Mutating a nanobody against region 4 of sigma-70

The target was region 4 of sigma-70 from Saccharopolyspora: MVGTVTTYRVEVERGKKYWTVYVPAVDRWTQARKVSEIGEMAQDLIECMLDVPAAEIELDIHIDLPAEVQERLDRAEALRAEAAQAQGKAAEELRGAAATLHDIGLSMREIGQVLGVSYQRAHQLVSGGRQAA

The starting nanobody, numbered sequentially along its chain, was: QVQLQESGGGLVQAGDSLRLSCAASGRISRFYIMGWFRQAPGKEREFVAASRARTYYADSVKGRFTISRNNAKNTVYLQMNSLKPEDTAVYYCVATEEFHAGGFDDEDQYDYWGQGTQVTVSS

The two are predicted to dock like this:
């Protein structure tokens, strides 16, 4: 039976060759060669020092990054969100275009040819576009 | 004040099994990593096995040796099966409270070393 799941804070910073990984709840350090190993190493330390099974462990990982690195990561995230929003708006416009072409009498084949999409995609756009308004 | 003491060594024949034990004494919090190194006559000391939440083995002993531990007693064991003359060595118990920069097979990883126990495997 799985007991209570506990969330442990994990404090991470870059050392010379390795990521240094500190778990305040056990007041001990471990290390990770790669960022992808940080969670595994922190869990291993907690399991060993507190005698708790992995299923009872959740991690709250905080990586100490240089300010300029954090700023670049924040900008990259913002740009990805803008791209996702732009893709959503483009899809709305395409559905609108397909719906208008359908209303003036074009066949699904003609709509696909005009919009540069497959027949099946043209059908989807016309169906979705009519529902969006 | 913390001391590691090995036991269970001895003389056996090829193919036999042997179980080493290592107990910690003194005032110590729980060890994070415990393990074993060995040194054959005239050779450099080499890694055998280590245990934290997972276990690790040198290629030469994988499948034949099993490391286990009892955290409540700060005790580590090495079950050695299918012993070969090449396994003849002094076996050292090792331990550390933290995982330092480096590998688990690095001697500098371990702050505590036992005195060693002799294992001799005759043909």
């Amino acid at each position: 039976m799985v007991g209570t799941v506990t969330t442990y804070r994990v404090e991470v910073e870059r050392g010379k060759k390795y990521w240094t990984v500190y778990v305040p709840a056990v007041d001990r350090w471990t290390q990770a060669r790669k960022v992808s190993e940080i969670g595994e190493m922190a869990q291993d330390l907690i399991e060993c020092m507190l005698d708790v099974p992995a299923a009872e462990i959740e991690l709250d990982i905080h990586i100490d990054l240089p300010a300029e690195v954090q700023e670049r990561l924040d900008r990259a995230e913002a740009l990805r969100a803008e791209a996702a929003q732009a893709q959503g708006k483009a899809a709305e416009e395409l559905r609108g275009a397909a719906a208008t072409l359908h209303d003036i009498g074009l066949s699904m084949r003609e709509i696909g040819q005009v919009l540069g999409v497959s027949y099946q995609r043209a059908h989807q756009l016309v169906s979705g576009g009519r529902q969006a308004a | 004040q913390v001391q590691l003491q090995e036991s269970g060594g001895g003389l056996v024949q090829a193919g036999d099994s042997l179980r080493l034990s290592c107990a910690a004494s003194g005032r110590i919090s729980r060890f994070y990593i415990m393990g074993w190194f060995r040194q054959a006559p005239g050779k450099e000391r080499e890694f055998v096995a280590a245990s934290r939440a997972r276990t690790y083995y040198a290629d030469s002993v994988k499948g034949r040796f099993t490391i286990s531990r009892n955290n409540a007693k700060n005790t580590v064991y090495l079950q050695m099966n299918s012993l070969k003359p090449e396994d003849t060595a002094v076996y050292y118990c090792v331990a550390t409270e933290e995982f330092h920069a480096g590998g688990f097979d690095d001697e500098d990883q371990y702050d505590y070393w036992g005195q060693g126990t002799q294992v001799t495997v005759s043909s």

All structures and outcomes described here were computed, and none was confirmed by experiment.

The first step, R30S+Y32S+G102R, weakened the binder's predicted affinity for the target. In the binder's CDR1, R30 had formed a salt bridge with target D51, hydrogen-bonded to the backbone of C48 and rested on M49. Nearby, binder Y32 had hydrogen-bonded to target D44 and lain against the helix at D44, L45 and C48, while G102 in CDR3 had bonded through its backbone to target Q31. The variant could not be placed reliably on the target. Serine was plausibly too short to replace either CDR1 side chain, although the arginine may also have hurt. The starting design remained the reference, the best design so far.

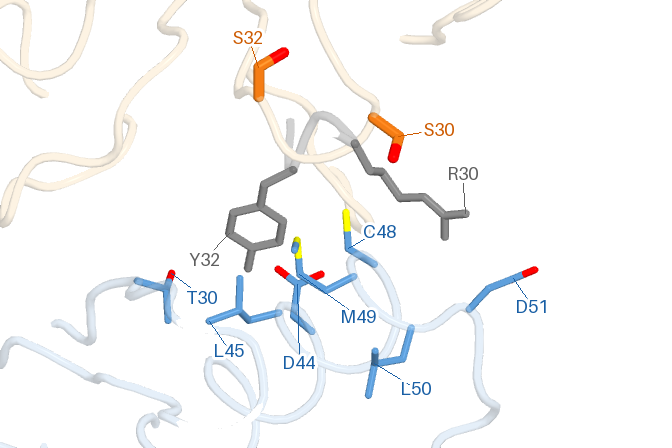
Binder mutations R30S and Y32S near target D44, L45, C48, M49 and D51, with old side chains in gray, new ones in orange and target residues in blue. The close-ups each come from a single predicted structure, whose polar contacts are dashed; the description keeps to bonds found in a majority of the models.

In the second step, the F31L+E98N+H100I variant was predicted to bind far more tightly than the reference. Binder position 31 only grazed target M49, before and after. In CDR3, N98 kept the hydrogen bond that E98 had made to the backbone of target W29, but leaned on W29 instead of R28. Binder I100 settled against target W29 and T30, where histidine had merely brushed Q31. Elsewhere, binder R30 and E97 gained contacts with target R28, and binder F99 paired its backbone with that of target Q31. A nonpolar side chain beside the tryptophan may have helped seat CDR3 along this strand, but no mutation was tested alone. All three were carried forward.

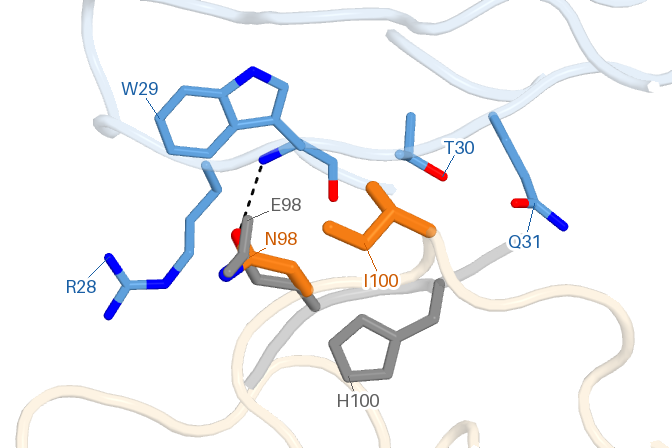
Binder mutations E98N and H100I beside target R28, W29, T30 and Q31.

The third step made one mutation, F99M, and the predicted outcome was an improvement in binding. Methionine lay against target T30, Q31 and M41, just as phenylalanine had. It kept the backbone pairing with target W29 but lost that with Q31, and binder I100 lost its contact with target T30. A flexible side chain may have fitted better between strand and helix than a rigid ring, although the contacts did not explain the gain. F99M joined the reference.

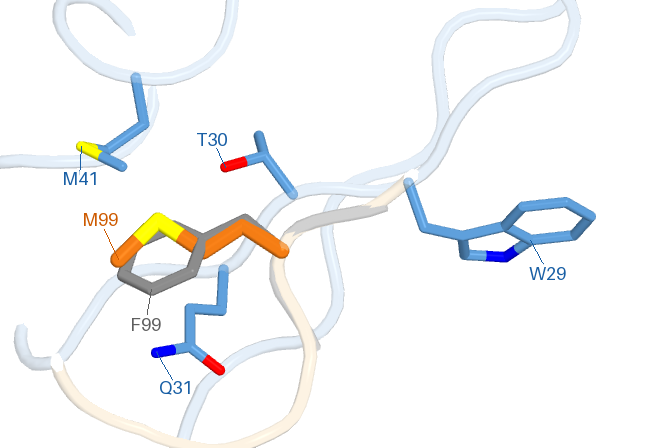
Binder mutation F99M among target W29, T30, Q31 and M41.

When Y56F was applied in the fourth step, predicted binding stayed about flat. This CDR2 residue made no lasting contact with the target, with or without its hydroxyl group. A hydrogen bond appeared between binder Y32 and target T30 but brought no evident benefit, and the mutation was not kept.

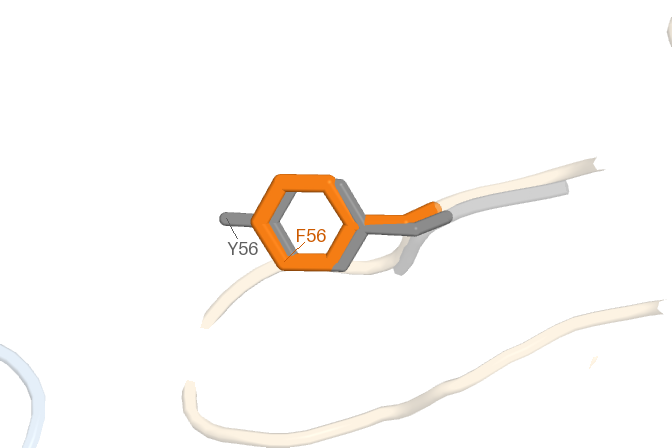
Binder mutation Y56F, with no target residue close enough to be drawn.

For the fifth step, Y56F+G103E+D106E, the computed result was tighter binding. In CDR3, G103 had scarcely reached target Q31, whereas E103 formed a salt bridge with target R33 and both hydrogen-bonded to and rested against Y18. Binder positions 56 and 106 still had no persistent partner on the target. The bond from binder Y32 to target T30 appeared again, and binder M99 regained its backbone pairing with target Q31 while losing touch with M41. Since Y56F alone had been neutral, the acid reaching these target loop residues was the likeliest cause, though D106E could not be excluded. The reference took on all three mutations.

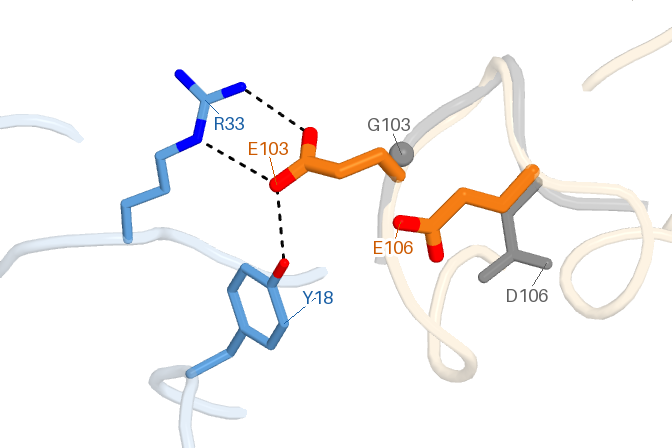
Binder mutations G103E and D106E, shown with target Y18 and R33.

Following E97D, the sixth step, the modelled complex showed essentially unchanged binding. Binder E97, in CDR3, had lain against target R28 and hydrogen-bonded to it through its own backbone. The shorter aspartate stayed against R28 but exchanged that bond for a salt bridge, apparently an even trade. The reference kept E97.

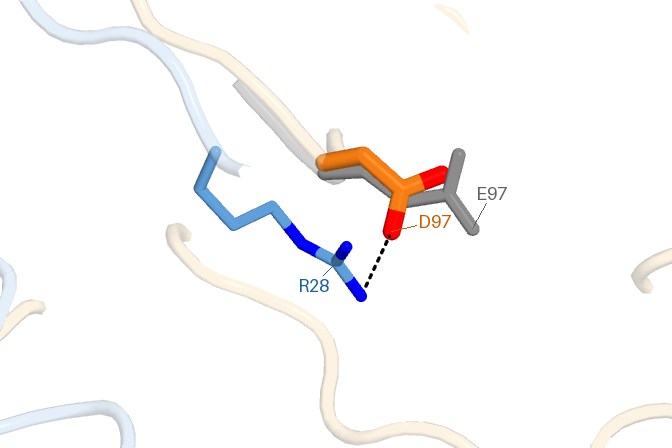
Binder mutation E97D beside target R28.

The seventh step, R30F+L31M+R52H, greatly weakened predicted affinity and left no dependable model of the complex. Binder R52, in CDR2, had lain against target M41 and formed a salt bridge with D44, much as binder R30 had with target D51. Phenylalanine is uncharged and histidine mostly so, so both charge pairs were probably lost. Binder L31 had only skimmed target C48 and M49, making it a less likely cause. The reference was unchanged.

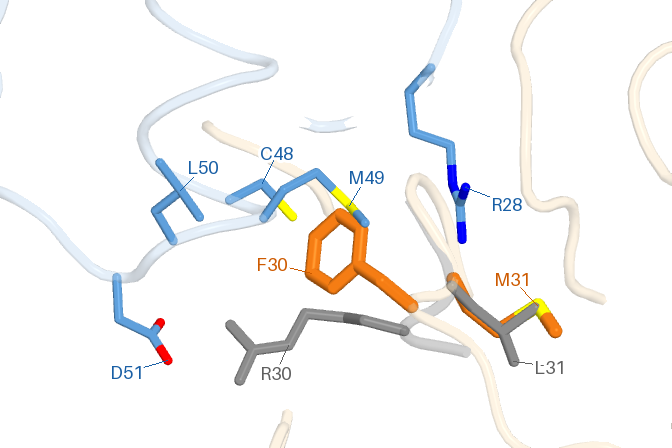
Binder mutations R30F and L31M, overlaid on the reference pose near target R28, C48, M49 and D51.

Set against the reference, the L31S+Y32P+A53L variant of the eighth step was predicted to bind far more weakly, and its position on the target was uncertain. Proline could supply neither the ring nor the hydroxyl of binder Y32, which had engaged target T30, D44, L45 and C48. Binder A53, in CDR2, had sat against target D44 and E47, where leucine may have been too bulky. These effects could not be separated, and the variant was dropped.

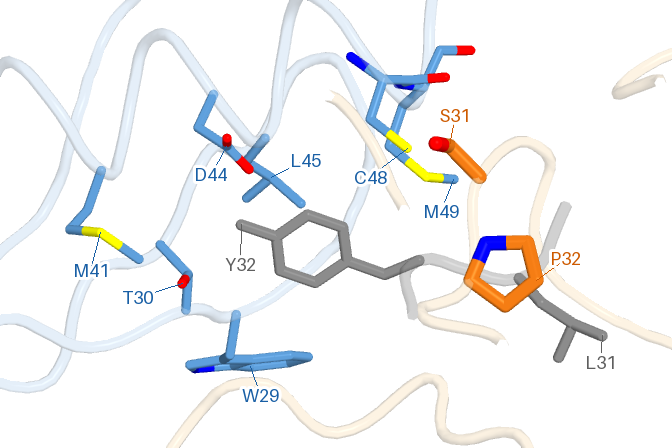
Binder mutations L31S and Y32P, overlaid on the reference pose near target T30, D44, L45, C48 and M49.

The ninth step introduced R30S+Y32S+M99L, and the outcome was a steep decline in predicted binding, with no trustworthy placement. The same serines had appeared in the first step, so the repeated loss pointed to CDR1's hold on the target helix and D51. However, a branched leucine might also have disturbed the fit of binder position 99 against target T30 and Q31. None of the three was kept.

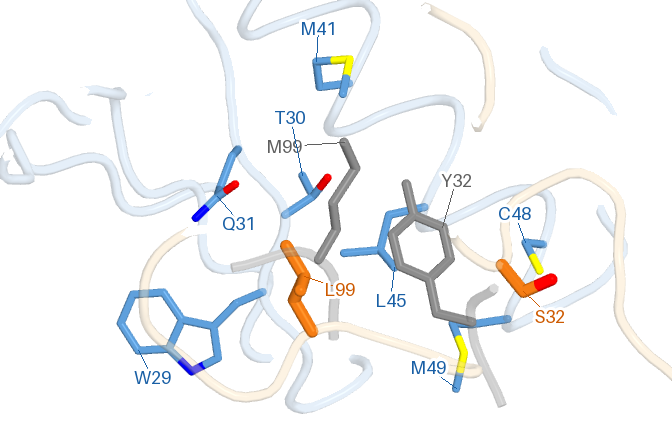
Binder mutations Y32S and M99L near target T30, Q31, M41, L45 and C48.

With E103I applied in the tenth step, predicted binding went down. Isoleucine still lay against target Y18 but could make neither the hydrogen bond to it nor the salt bridge with R33. A new hydrogen bond from the backbone of binder I100 to target Q31 did not compensate. This single mutation suggested that the carboxylate mattered beyond simple packing, and E103 stayed.

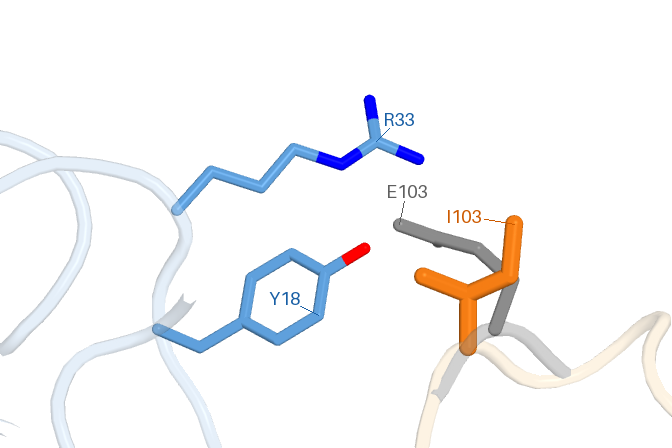
Binder mutation E103I beside target Y18 and R33.

For Y32P alone, the eleventh step, the computation gave far weaker binding and no reliable arrangement of the two chains. Binder Y32 had bridged the target's strand and helix by hydrogen-bonding to T30 and D44. Proline removed that side chain and, because it constrains the backbone, may also have distorted CDR1. This mutation could by itself have accounted for the eighth step's result, and it was discarded.

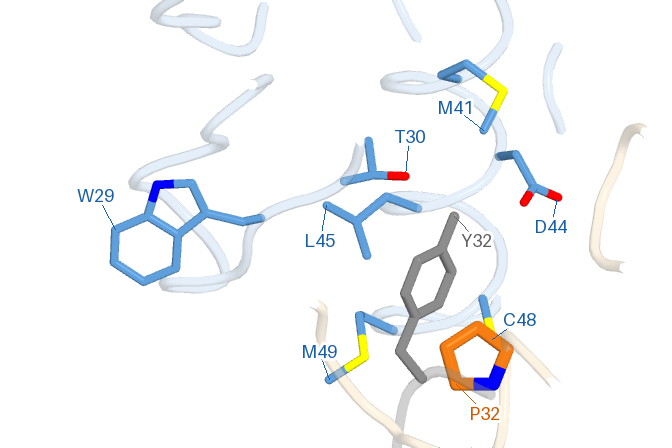
Binder mutation Y32P among target T30, D44, L45 and C48.

After Y32W+R52S+G102D in the twelfth step, the complex showed severely impaired predicted binding, and its geometry was unresolved. Tryptophan is aromatic but may have been too large for the tyrosine's site. Serine could not replace the salt bridge from binder R52 to target D44, and aspartate may have restricted the backbone through which binder G102 had bonded to target Q31. Any of these might have contributed, and the reference stood.

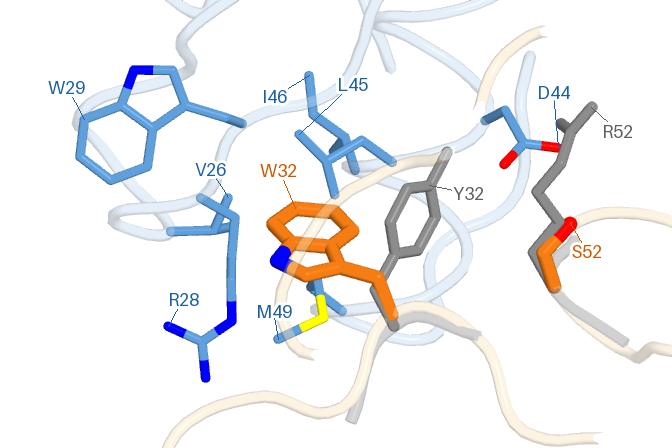
Binder mutations Y32W and R52S, overlaid on the reference pose near target R28, W29, D44, L45 and M49.

The thirteenth step, R52K+N98R+G102L, sharply lowered predicted affinity, and no convincing pose emerged. Lysine preserved the charge facing target D44 but lacked arginine's broad, flat hydrogen-bonding group. The other mutations put larger side chains where binder N98 and G102 had met target W29 and Q31, so crowding along the strand was an equally plausible cause. The variant was set aside.

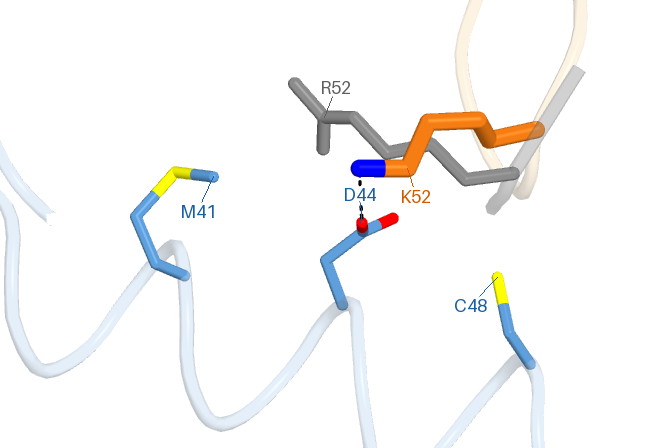
Binder mutation R52K beside target M41, D44 and C48.

In the fourteenth step, the N98E+I100R+E103I variant was expected to bind far more weakly than the reference, and its contacts could not be assigned. Binder E98 and I103 had each been compatible with a defined complex earlier. That cast suspicion on I100R, which replaced a nonpolar contact on target W29 with a long, charged side chain. Yet E103I was already unfavorable alone, and the losses may simply have accumulated. Nothing was carried forward.

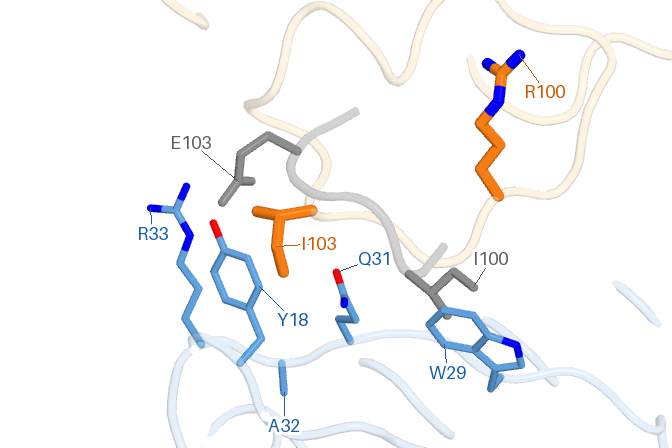
Binder mutations I100R and E103I near target Y18, W29, Q31 and R33.

The fifteenth step brought in Y32F+N98Q+I100V, and the predicted outcome was a large decline, without a settled binding mode. Each mutation was conservative, but each altered a residue in contact with the target. Phenylalanine lacked the hydroxyl suited to target T30 and D44, glutamine lengthened the side chain bonded to the W29 backbone, and valine offered W29 less surface. The fit seemed to depend on fine detail, though which detail was unclear. The reference was retained.

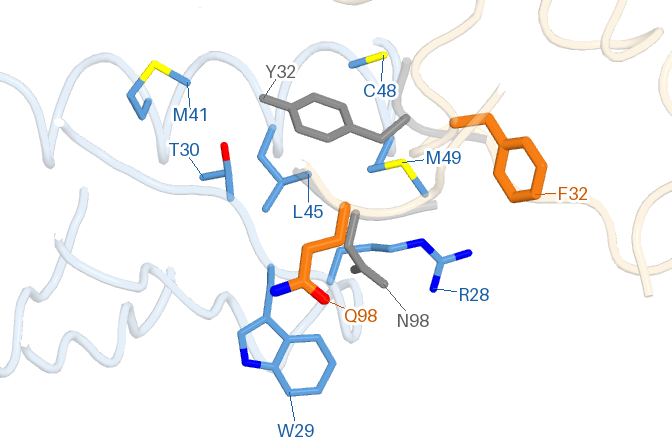
Binder mutations Y32F and N98Q, overlaid on the reference pose near target W29, T30, L45 and C48.

When E97W was applied in the sixteenth step, predicted binding fell steeply and the binder could no longer be positioned with confidence. Glutamate and aspartate had served about equally beside target R28. Tryptophan removed the negative charge and added considerable bulk, either of which could have unsettled CDR3. It was not adopted.

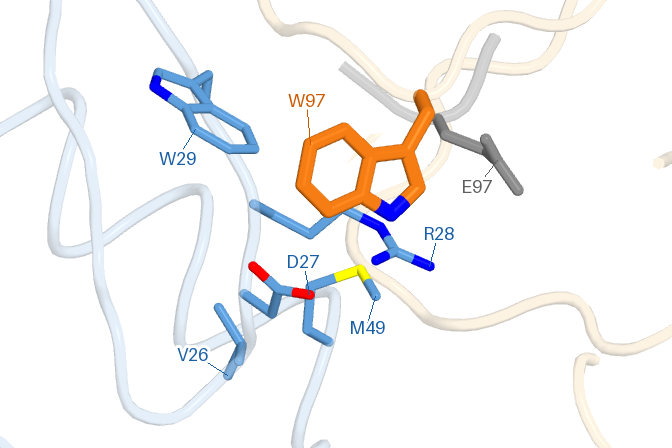
Binder mutation E97W, overlaid on the reference pose near target V26, D27, R28, W29 and M49.

The best design overall came from the fifth step and carried F31L+Y56F+E98N+F99M+H100I+G103E+D106E. It was predicted to bind far better than the starting nanobody, with moderate confidence in the modelled interface.

Its sequence was: QVQLQESGGGLVQAGDSLRLSCAASGRISRLYIMGWFRQAPGKEREFVAASRARTFYADSVKGRFTISRNNAKNTVYLQMNSLKPEDTAVYYCVATENMIAGEFDEEDQYDYWGQGTQVTVSS

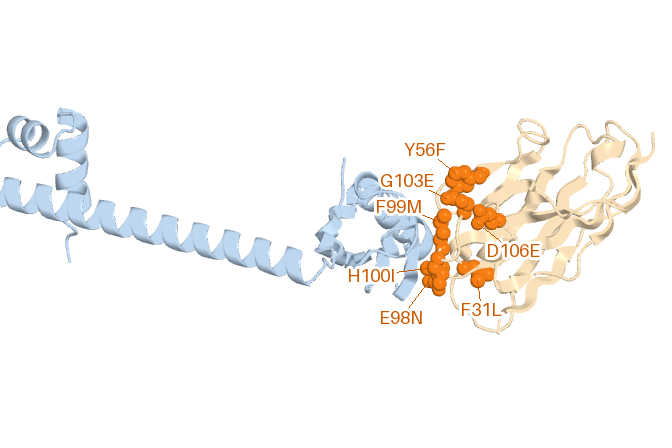
The final complex, with the target in pale blue, the binder in pale orange and side chains that differ from the start as orange spheres.

Along the target's acidic helix and the adjoining loop, the predictions favored arginines: binder R30, R52 and R54 paired with target D51, D44 and E40, respectively. Binder A53 fitted against the helix and framework N71 hydrogen-bonded to target D51, although N71 and R54 were never varied. Tyrosine was favored at binder position 32, between helix and strand, where every variant with a replacement fared worse, though only proline was tested alone.

Along the target strand from R28 to Q31, the predictions favored a closely fitted CDR3, with an acid at 97, asparagine at 98, methionine over phenylalanine at 99, nonpolar isoleucine at 100 and glycine at 102. Glutamate at 103 extended the interface to target Y18 and R33. The changes to avoid were proline at binder position 32, tryptophan at 97 and a nonpolar replacement at 103 and, on the less direct evidence of combined mutations, removing the arginines at 30 and 52 or adding bulk at 98 and 102.